The starting design was a nanobody (VHH) of 117 residues, modelled against an antibiotic biosynthesis monooxygenase from Devosia sp.

Target sequence: MRFINIWFKCRPGEAEQLLAIFRPMLPWIRARDGVLYFEPSLRDAEPDTVLVSECFASDAAHAAMWATPEFRRVGDALDRLVISRRVDVHHADTVLTDMRGDDPPDAGTGRLPPQTPADPP

Starting nanobody: QVQLQESGGGLVQPGGSLRLSCAASGFTFSDYYMRWYRQAPGEEREFVAFISYDGSVTNYADSVKGRFTISRDNGKNTLYLQMNSLKPEDTAVYFCVAENEGRPSSWGQGTQVTVSS

Residues are numbered sequentially along each chain, not by an antibody scheme. All structures and binding outcomes here were predicted by computer, and none was measured.

The nanobody sat across a helical surface and the neighboring strands. Its CDR1 Tyr33 and CDR2 Phe50 covered the target's helical patch of His62, Ala63, Trp66 and Ala67, while framework Tyr37 and Phe47 lay against target Arg72. From CDR3, Glu101 reached toward the strands and formed a salt bridge with target Arg2. This design was the first reference, the best so far against which mutations were judged.

## Design 1: S105K

The call for S105K was that predicted binding went up. Ser105 in CDR3 had made no lasting contact, whereas lysine formed salt bridges with Asp76 and Asp79 on a target helix. Its length and positive charge evidently suited this acidic pair. The design became the reference.

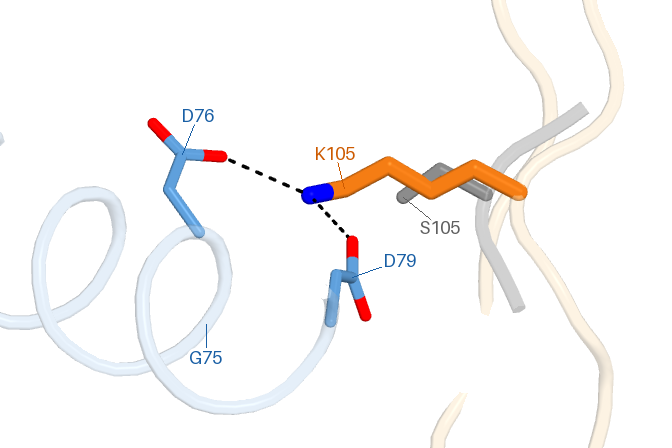
S105K beside target Gly75, Asp76 and Asp79, with the old side chain in gray, the new one in orange and target residues in blue. The close-ups each come from a single predicted structure, whose polar contacts are dashed; some don't hold up in repeat predictions, and the text doesn't count them.

## Design 2: Y53K, G102S, P104G

The combined effect of Y53K, G102S and P104G on predicted binding was favorable. In CDR3, Ser102 settled against target Val87, which glycine had only grazed, and Gly104 brushed target Arg85, where proline had made no stable contact.

In CDR2, Tyr53 had been hydrogen bonded to target Asp59 in the reference. Lys53 lost that bond and sat near the like charge of target Arg2, while the binder's Glu101 slipped off target Ile4 and Trp66. The CDR3 changes may have outweighed these costs, but no single mutation could be credited. All three were carried forward.

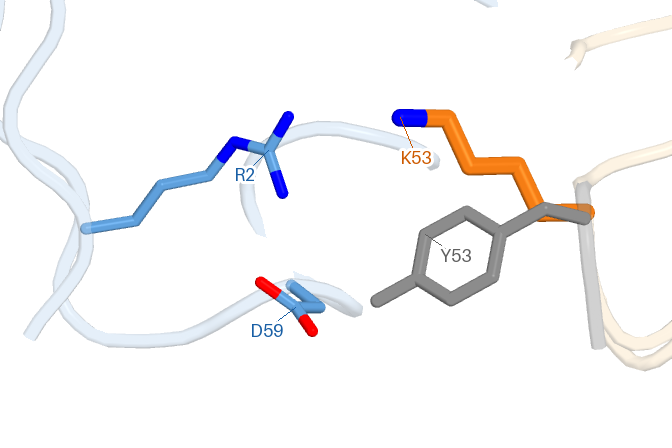
Y53K with target Arg2 and Asp59.

## Design 3: Y33F, N100G

With Y33F and N100G in place, the modelled interaction was essentially undisturbed. Phe33 kept the ring contacts with target His62, Ala63 and Trp66 but lost tyrosine's hydrogen bonds. CDR3 position 100 only skimmed Trp66 with either residue. Elsewhere, the binder's Ser102 gained a backbone hydrogen bond to target Arg85, and its Arg103 met Trp66. Either the hydroxyl mattered little or these gains offset it. The reference stood.

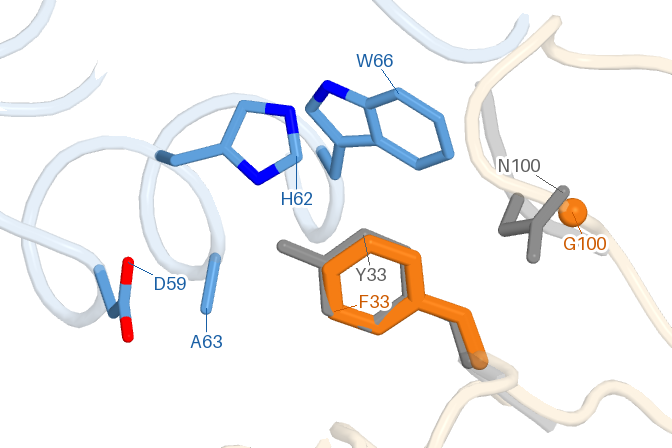
Y33F and N100G with target Asp59, His62, Ala63 and Trp66.

## Design 4: S52R

With S52R, the nanobody was expected to bind far less tightly. Ser52 in CDR2 had lightly touched target Ala63. The variant could not be placed reliably on the target, so its contacts were unknown, though arginine plausibly needed more room than the helix allowed. The mutation was dropped.

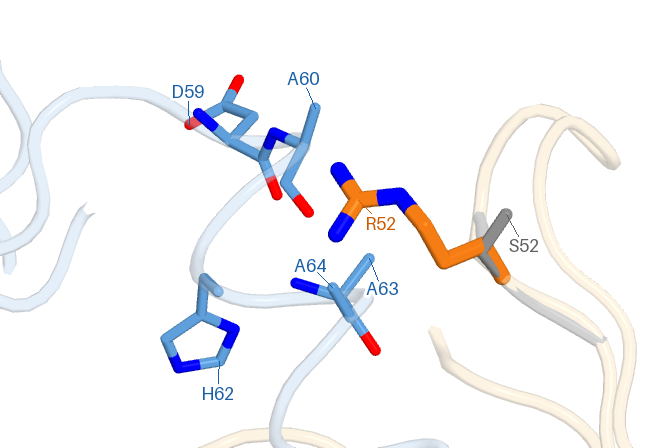
S52R, with the variant laid onto the earlier design's pose, near target Asp59, Ala60, His62, Ala63 and Ala64.

## Design 5: F50M

Relative to the reference, F50M made a much poorer predicted binder. Methionine still touched target Trp66 and Ala67, and the binder's Tyr37 even gained a hydrogen bond to target Asp76, so the contacts did not explain the loss. A flat, rigid ring may fit this patch better than a flexible chain. Phe50 stayed.

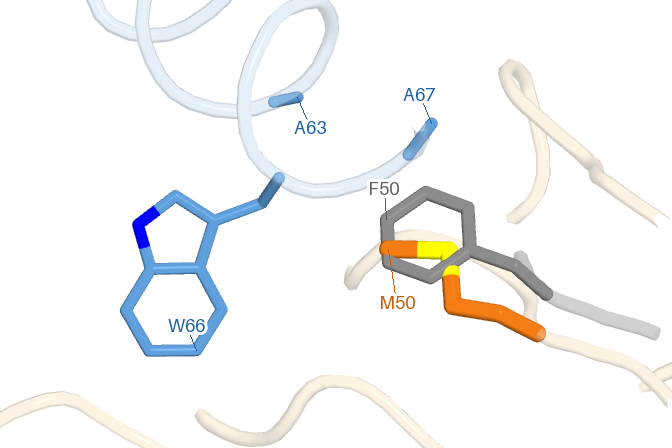
F50M with target Ala63, Trp66 and Ala67.

## Design 6: K105T

After K105T, the binder showed a large loss in predicted affinity. The salt bridges to target Asp76 and Asp79 disappeared, and threonine merely brushed target Arg72. That arginine lost contact with the binder's Phe47 and paired with its Glu99, but this and other small gains did not compensate. As with serine, a short neutral side chain seemed unable to serve the acidic pair. Lys105 was retained.

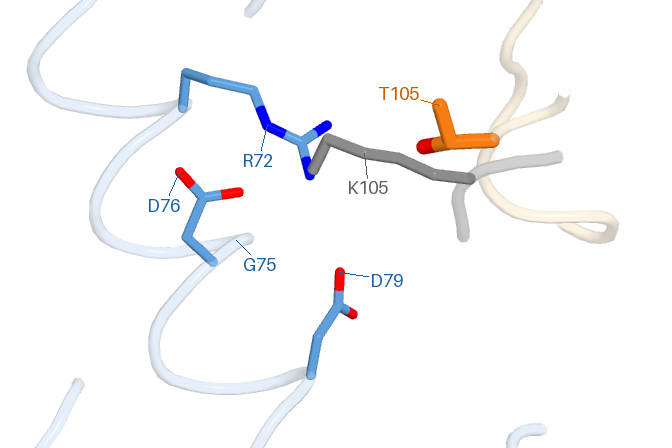
K105T with target Arg72, Gly75, Asp76 and Asp79.

## Design 7: K53F, G104P, K105S

For K53F, G104P and K105S together, predicted binding was sharply down. Phe53 removed the like charge near target Arg2 but hardly engaged it. Pro104 and Ser105 restored the starting residues, leaving only glancing contacts with target Asp79 and Arg72, and the binder's Ser102 came off target Val87. The lost Lys105 salt bridges were a likely cause, given design 6, though the other mutations may have contributed. None was kept.

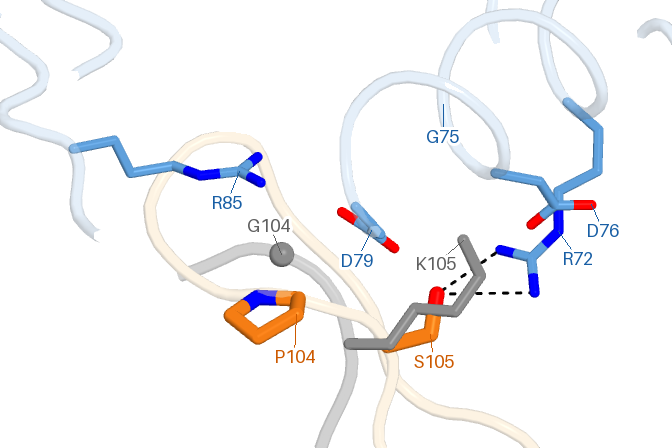
K105S and G104P with target Arg72, Asp76, Asp79 and Arg85.

## Design 8: D31S, R103Y

D31S and R103Y together had a favorable effect on computed binding. CDR1 position 31 made no persistent contact before or after. In CDR3, Arg103 had only grazed target Arg85, but Tyr103 nestled among target Ile6, Phe8, Phe22, Trp66, Phe71 and Leu78 and hydrogen bonded to target Glu54.

Tyrosine suits such a pocket, offering a ring to the hydrophobic walls and a hydroxyl to the polar group among them. The binder's Ser102 also gained a backbone hydrogen bond to Arg85, and its Glu101 traded target Val87 for Ile4. The contacts pointed to R103Y as the likely driver, although it was not tested alone. Both mutations entered the reference.

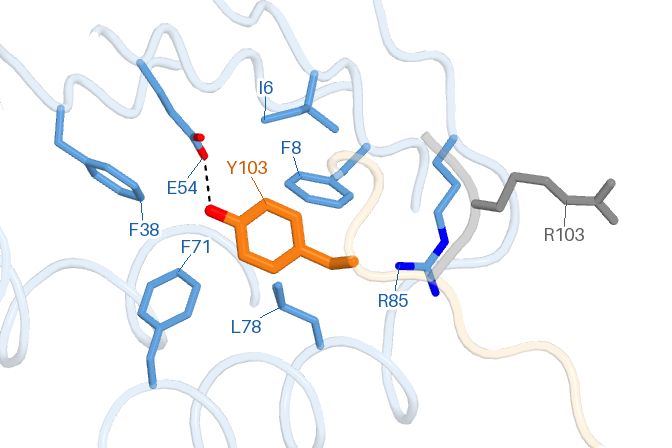
R103Y, with the old binder laid onto the new pose, among target Ile6, Phe8, Phe38, Glu54, Phe71, Leu78 and Arg85.

## Design 9: E101M, G104D

E101M and G104D undermined the predicted interaction. Met101 preserved the contacts with target Ile4, His62 and Val89 but could not form the salt bridge to target Arg2. Asp104 leaned against target Arg85 without forming a salt bridge of its own. The missing charge at 101, reduced flexibility at 104, or both could have been responsible. The reference was unchanged.

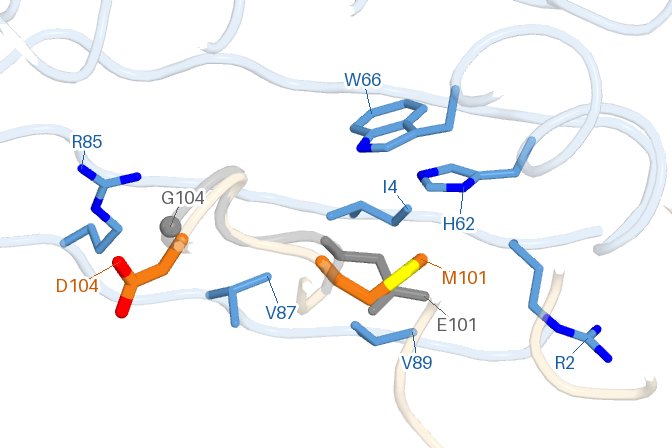
E101M and G104D with target Arg2, Ile4, His62, Arg85 and Val89.

## Design 10: Y33F, E101D

With Y33F and E101D, the nanobody was expected to bind about as tightly as the reference. Phe33 again kept its ring contacts without the hydrogen bonds. Asp101, though shorter than glutamate, still paired with target Arg2 and touched target Ile4, His62 and Val89. This suggested that the ring at 33 and the charge at 101 mattered more than the exact residues. Neither mutation was adopted.

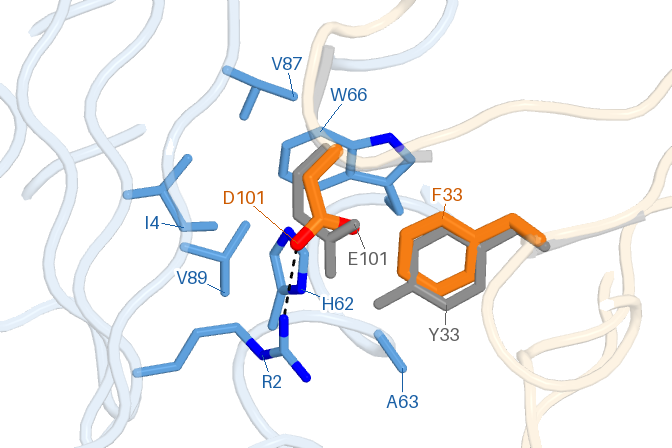
E101D and Y33F with target Arg2, Ile4, His62, Ala63, Trp66 and Val89.

## Design 11: S102K

S102K made the nanobody a far poorer predicted binder than the reference. Lysine still met target Val87 but lost both the packing and the backbone hydrogen bond with target Arg85. The binder's Glu101 also shifted from target His62 and Val89 toward Trp66. A long, positive side chain beside an arginine probably pushed the loop out of position. Ser102 remained.

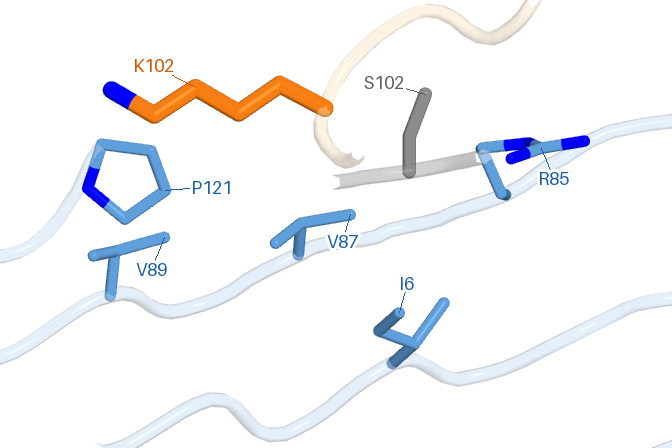
S102K with target Ile6, Arg85, Val87 and Val89.

## Design 12: G104P

After G104P, modelled affinity fell far below that of the reference. Proline, like glycine, made only faint contact, here with target Asp79 and Arg85. The larger change was next door, where the binder's Tyr103 lost target Ile6, Phe22 and its hydrogen bond to Glu54. Proline restricts the backbone and likely prevented a shape that seated the tyrosine. Gly104 was kept.

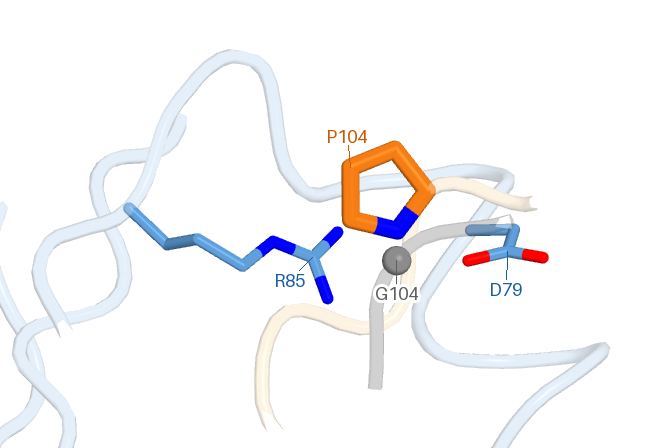
G104P with target Asp79 and Arg85.

## Design 13: S102Q

The prediction for S102Q was that binding went steeply down. Glutamine held on to target Val87 but lost Arg85, and the binder's Tyr103 withdrew from target Ile6, Phe8 and Phe22. Since glutamine is neutral, length alone seemed enough to disturb this part of CDR3. The reference stood.

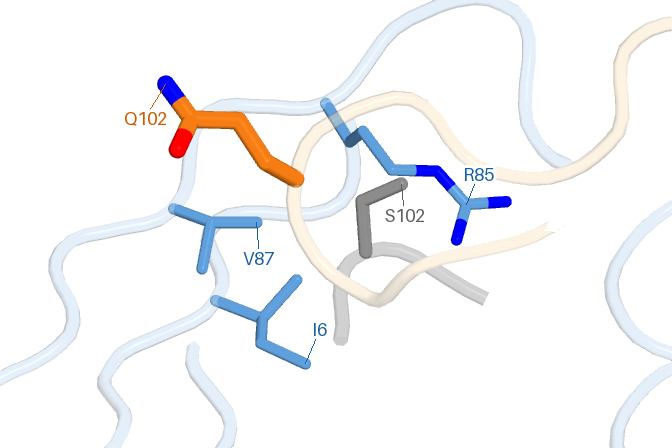
S102Q with target Ile6, Arg85 and Val87.

## Design 14: Y33G, E99V, S102D

The effect of Y33G, E99V and S102D on predicted binding was strongly detrimental. No dependable bound structure emerged, so new contacts could not be read. Glycine removed the ring that had covered target His62, Ala63 and Trp66, a plausible cause. However, Val99 replaced a CDR3 residue that skimmed Trp66, and Asp102 put charge at a sensitive position, so the causes could not be separated. All three were discarded.

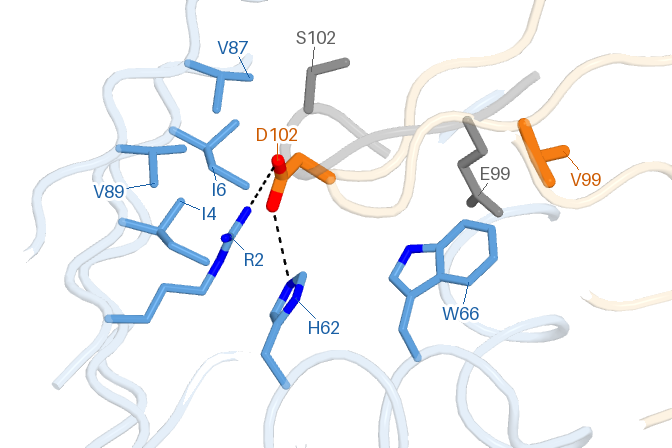
S102D and E99V with target Arg2, Ile4, Ile6, His62, Trp66 and Val87.

## Design 15: S102A

S102A weakened the computed interaction, though less than lysine or glutamine had. Alanine kept the backbone hydrogen bond to target Arg85 and the packing with Arg85 and Val87, yet the binder's Tyr103 lost some contact with target Phe22 and Glu54. Small size was apparently not sufficient, and a polar group may help set the loop's shape. Serine stayed.

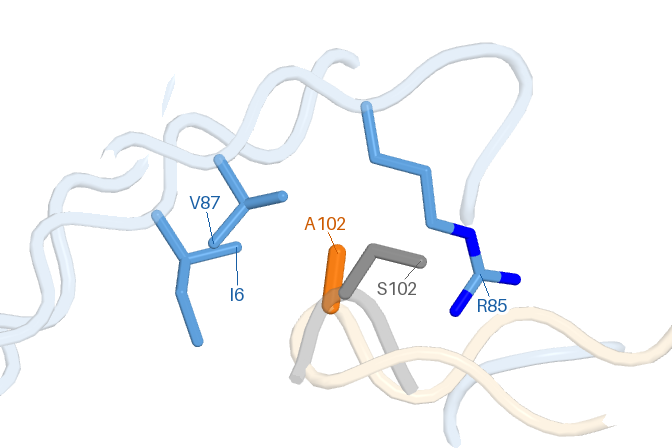
S102A with target Ile6, Arg85 and Val87.

## Design 16: N59Y

With N59Y, the nanobody was expected to bind roughly as tightly as before. The binder's Asn59, in CDR2, had hydrogen bonded to the backbone of target Ala67. Tyrosine instead rested on Ala67 and target Pro69, apparently an even exchange of a polar contact for a nonpolar one. The reference kept asparagine.

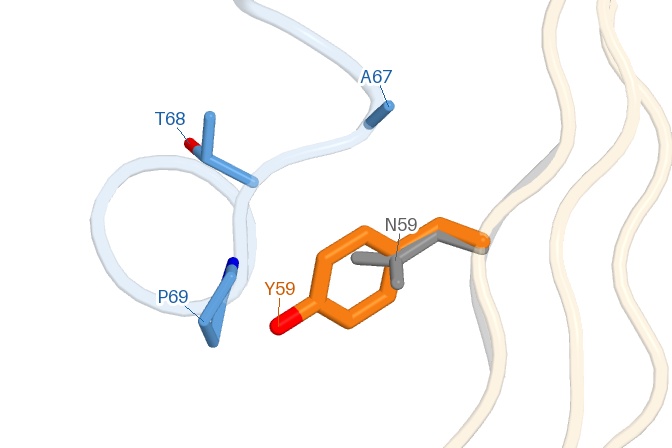
N59Y with target Ala67, Thr68 and Pro69.

## Design 17: N59E, E99I, S102N

Relative to the reference, N59E, E99I and S102N gave a roughly equivalent predicted binder. Glu59 touched target Ala67 without the hydrogen bond, and Ile99 lay more firmly against target Trp66 than glutamate had. Asn102, compact and polar, preserved serine's contacts with target Arg85 and Val87.

The binder's Arg35 lost its hydrogen bond to the Trp66 backbone but also moved away from the like charge of target Arg72, and its Tyr103 lost target Phe22. Gains and losses may have cancelled, and nothing was carried forward.

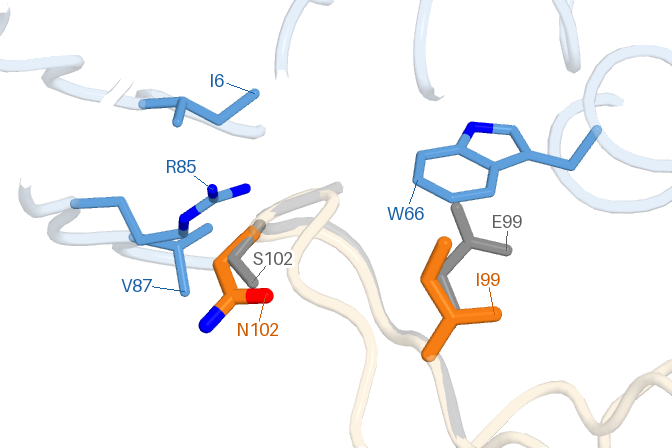
S102N and E99I with target Ile6, Trp66, Arg85 and Val87.

## Design 18: Y33R, S52D

After Y33R and S52D, the binder showed a large drop in predicted affinity. Arg33 still hydrogen bonded to target His62 but no longer packed against it, and the bond to the target's Ala63 backbone was gone. Asp52, like serine, only grazed Ala63. The binder's Glu101 also lost target Ile4 and His62, and its Tyr103 lost target Phe8. Losing the ring or adding charge against the helix could each have unsettled the fit. Neither mutation was kept.

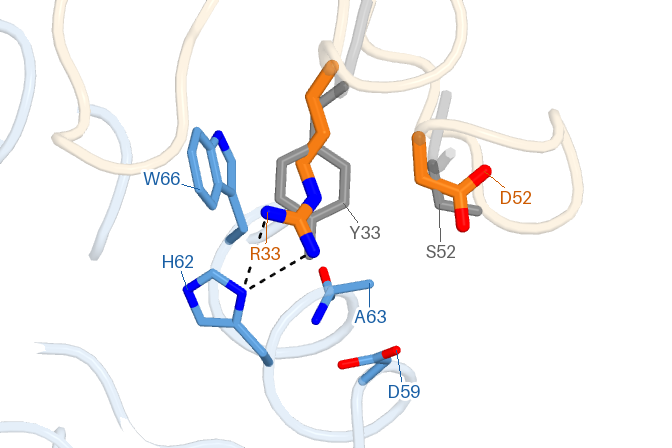
Y33R and S52D with target Asp59, His62, Ala63 and Trp66.

## The final design and what the target wants

The best overall was design 8, carrying D31S, Y53K, G102S, R103Y, P104G and S105K. It was predicted to bind far better than the starting nanobody, and its interface was modelled with confidence.

Final sequence: QVQLQESGGGLVQPGGSLRLSCAASGFTFSSYYMRWYRQAPGEEREFVAFISKDGSVTNYADSVKGRFTISRDNGKNTLYLQMNSLKPEDTAVYFCVAENESYGKSWGQGTQVTVSS

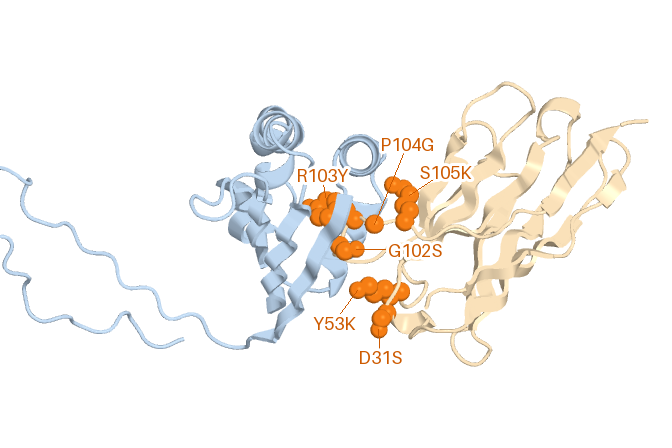
The whole final complex, with the target in pale blue, the binder in pale orange and side chains that differ from the start as orange spheres.

The predictions favored a CDR3 that matched three neighboring target features: an acid at binder position 101 for Arg2, tyrosine at 103 for the hydrophobic pocket containing Glu54, and lysine at 105 for Asp76 and Asp79. The residues between them appeared to position these side chains. Position 102 did best with a compact polar residue, serine or possibly asparagine, whose backbone could bond to target Arg85, and position 104 did best with glycine.

On the target's helical patch around Trp66, the predictions favored aromatic rings at binder positions 33 and 50, with the hydroxyl at 33 apparently optional. The small serine at 52 was best left alone, while position 59 tolerated varied side chains.

The changes to avoid, by these predictions, were long side chains or alanine at 102, proline at 104, short neutral residues at 105, arginine at 52 and methionine at 50. Designs that removed the ring at 33 or the acid at 101 also fared worse, though always alongside other mutations.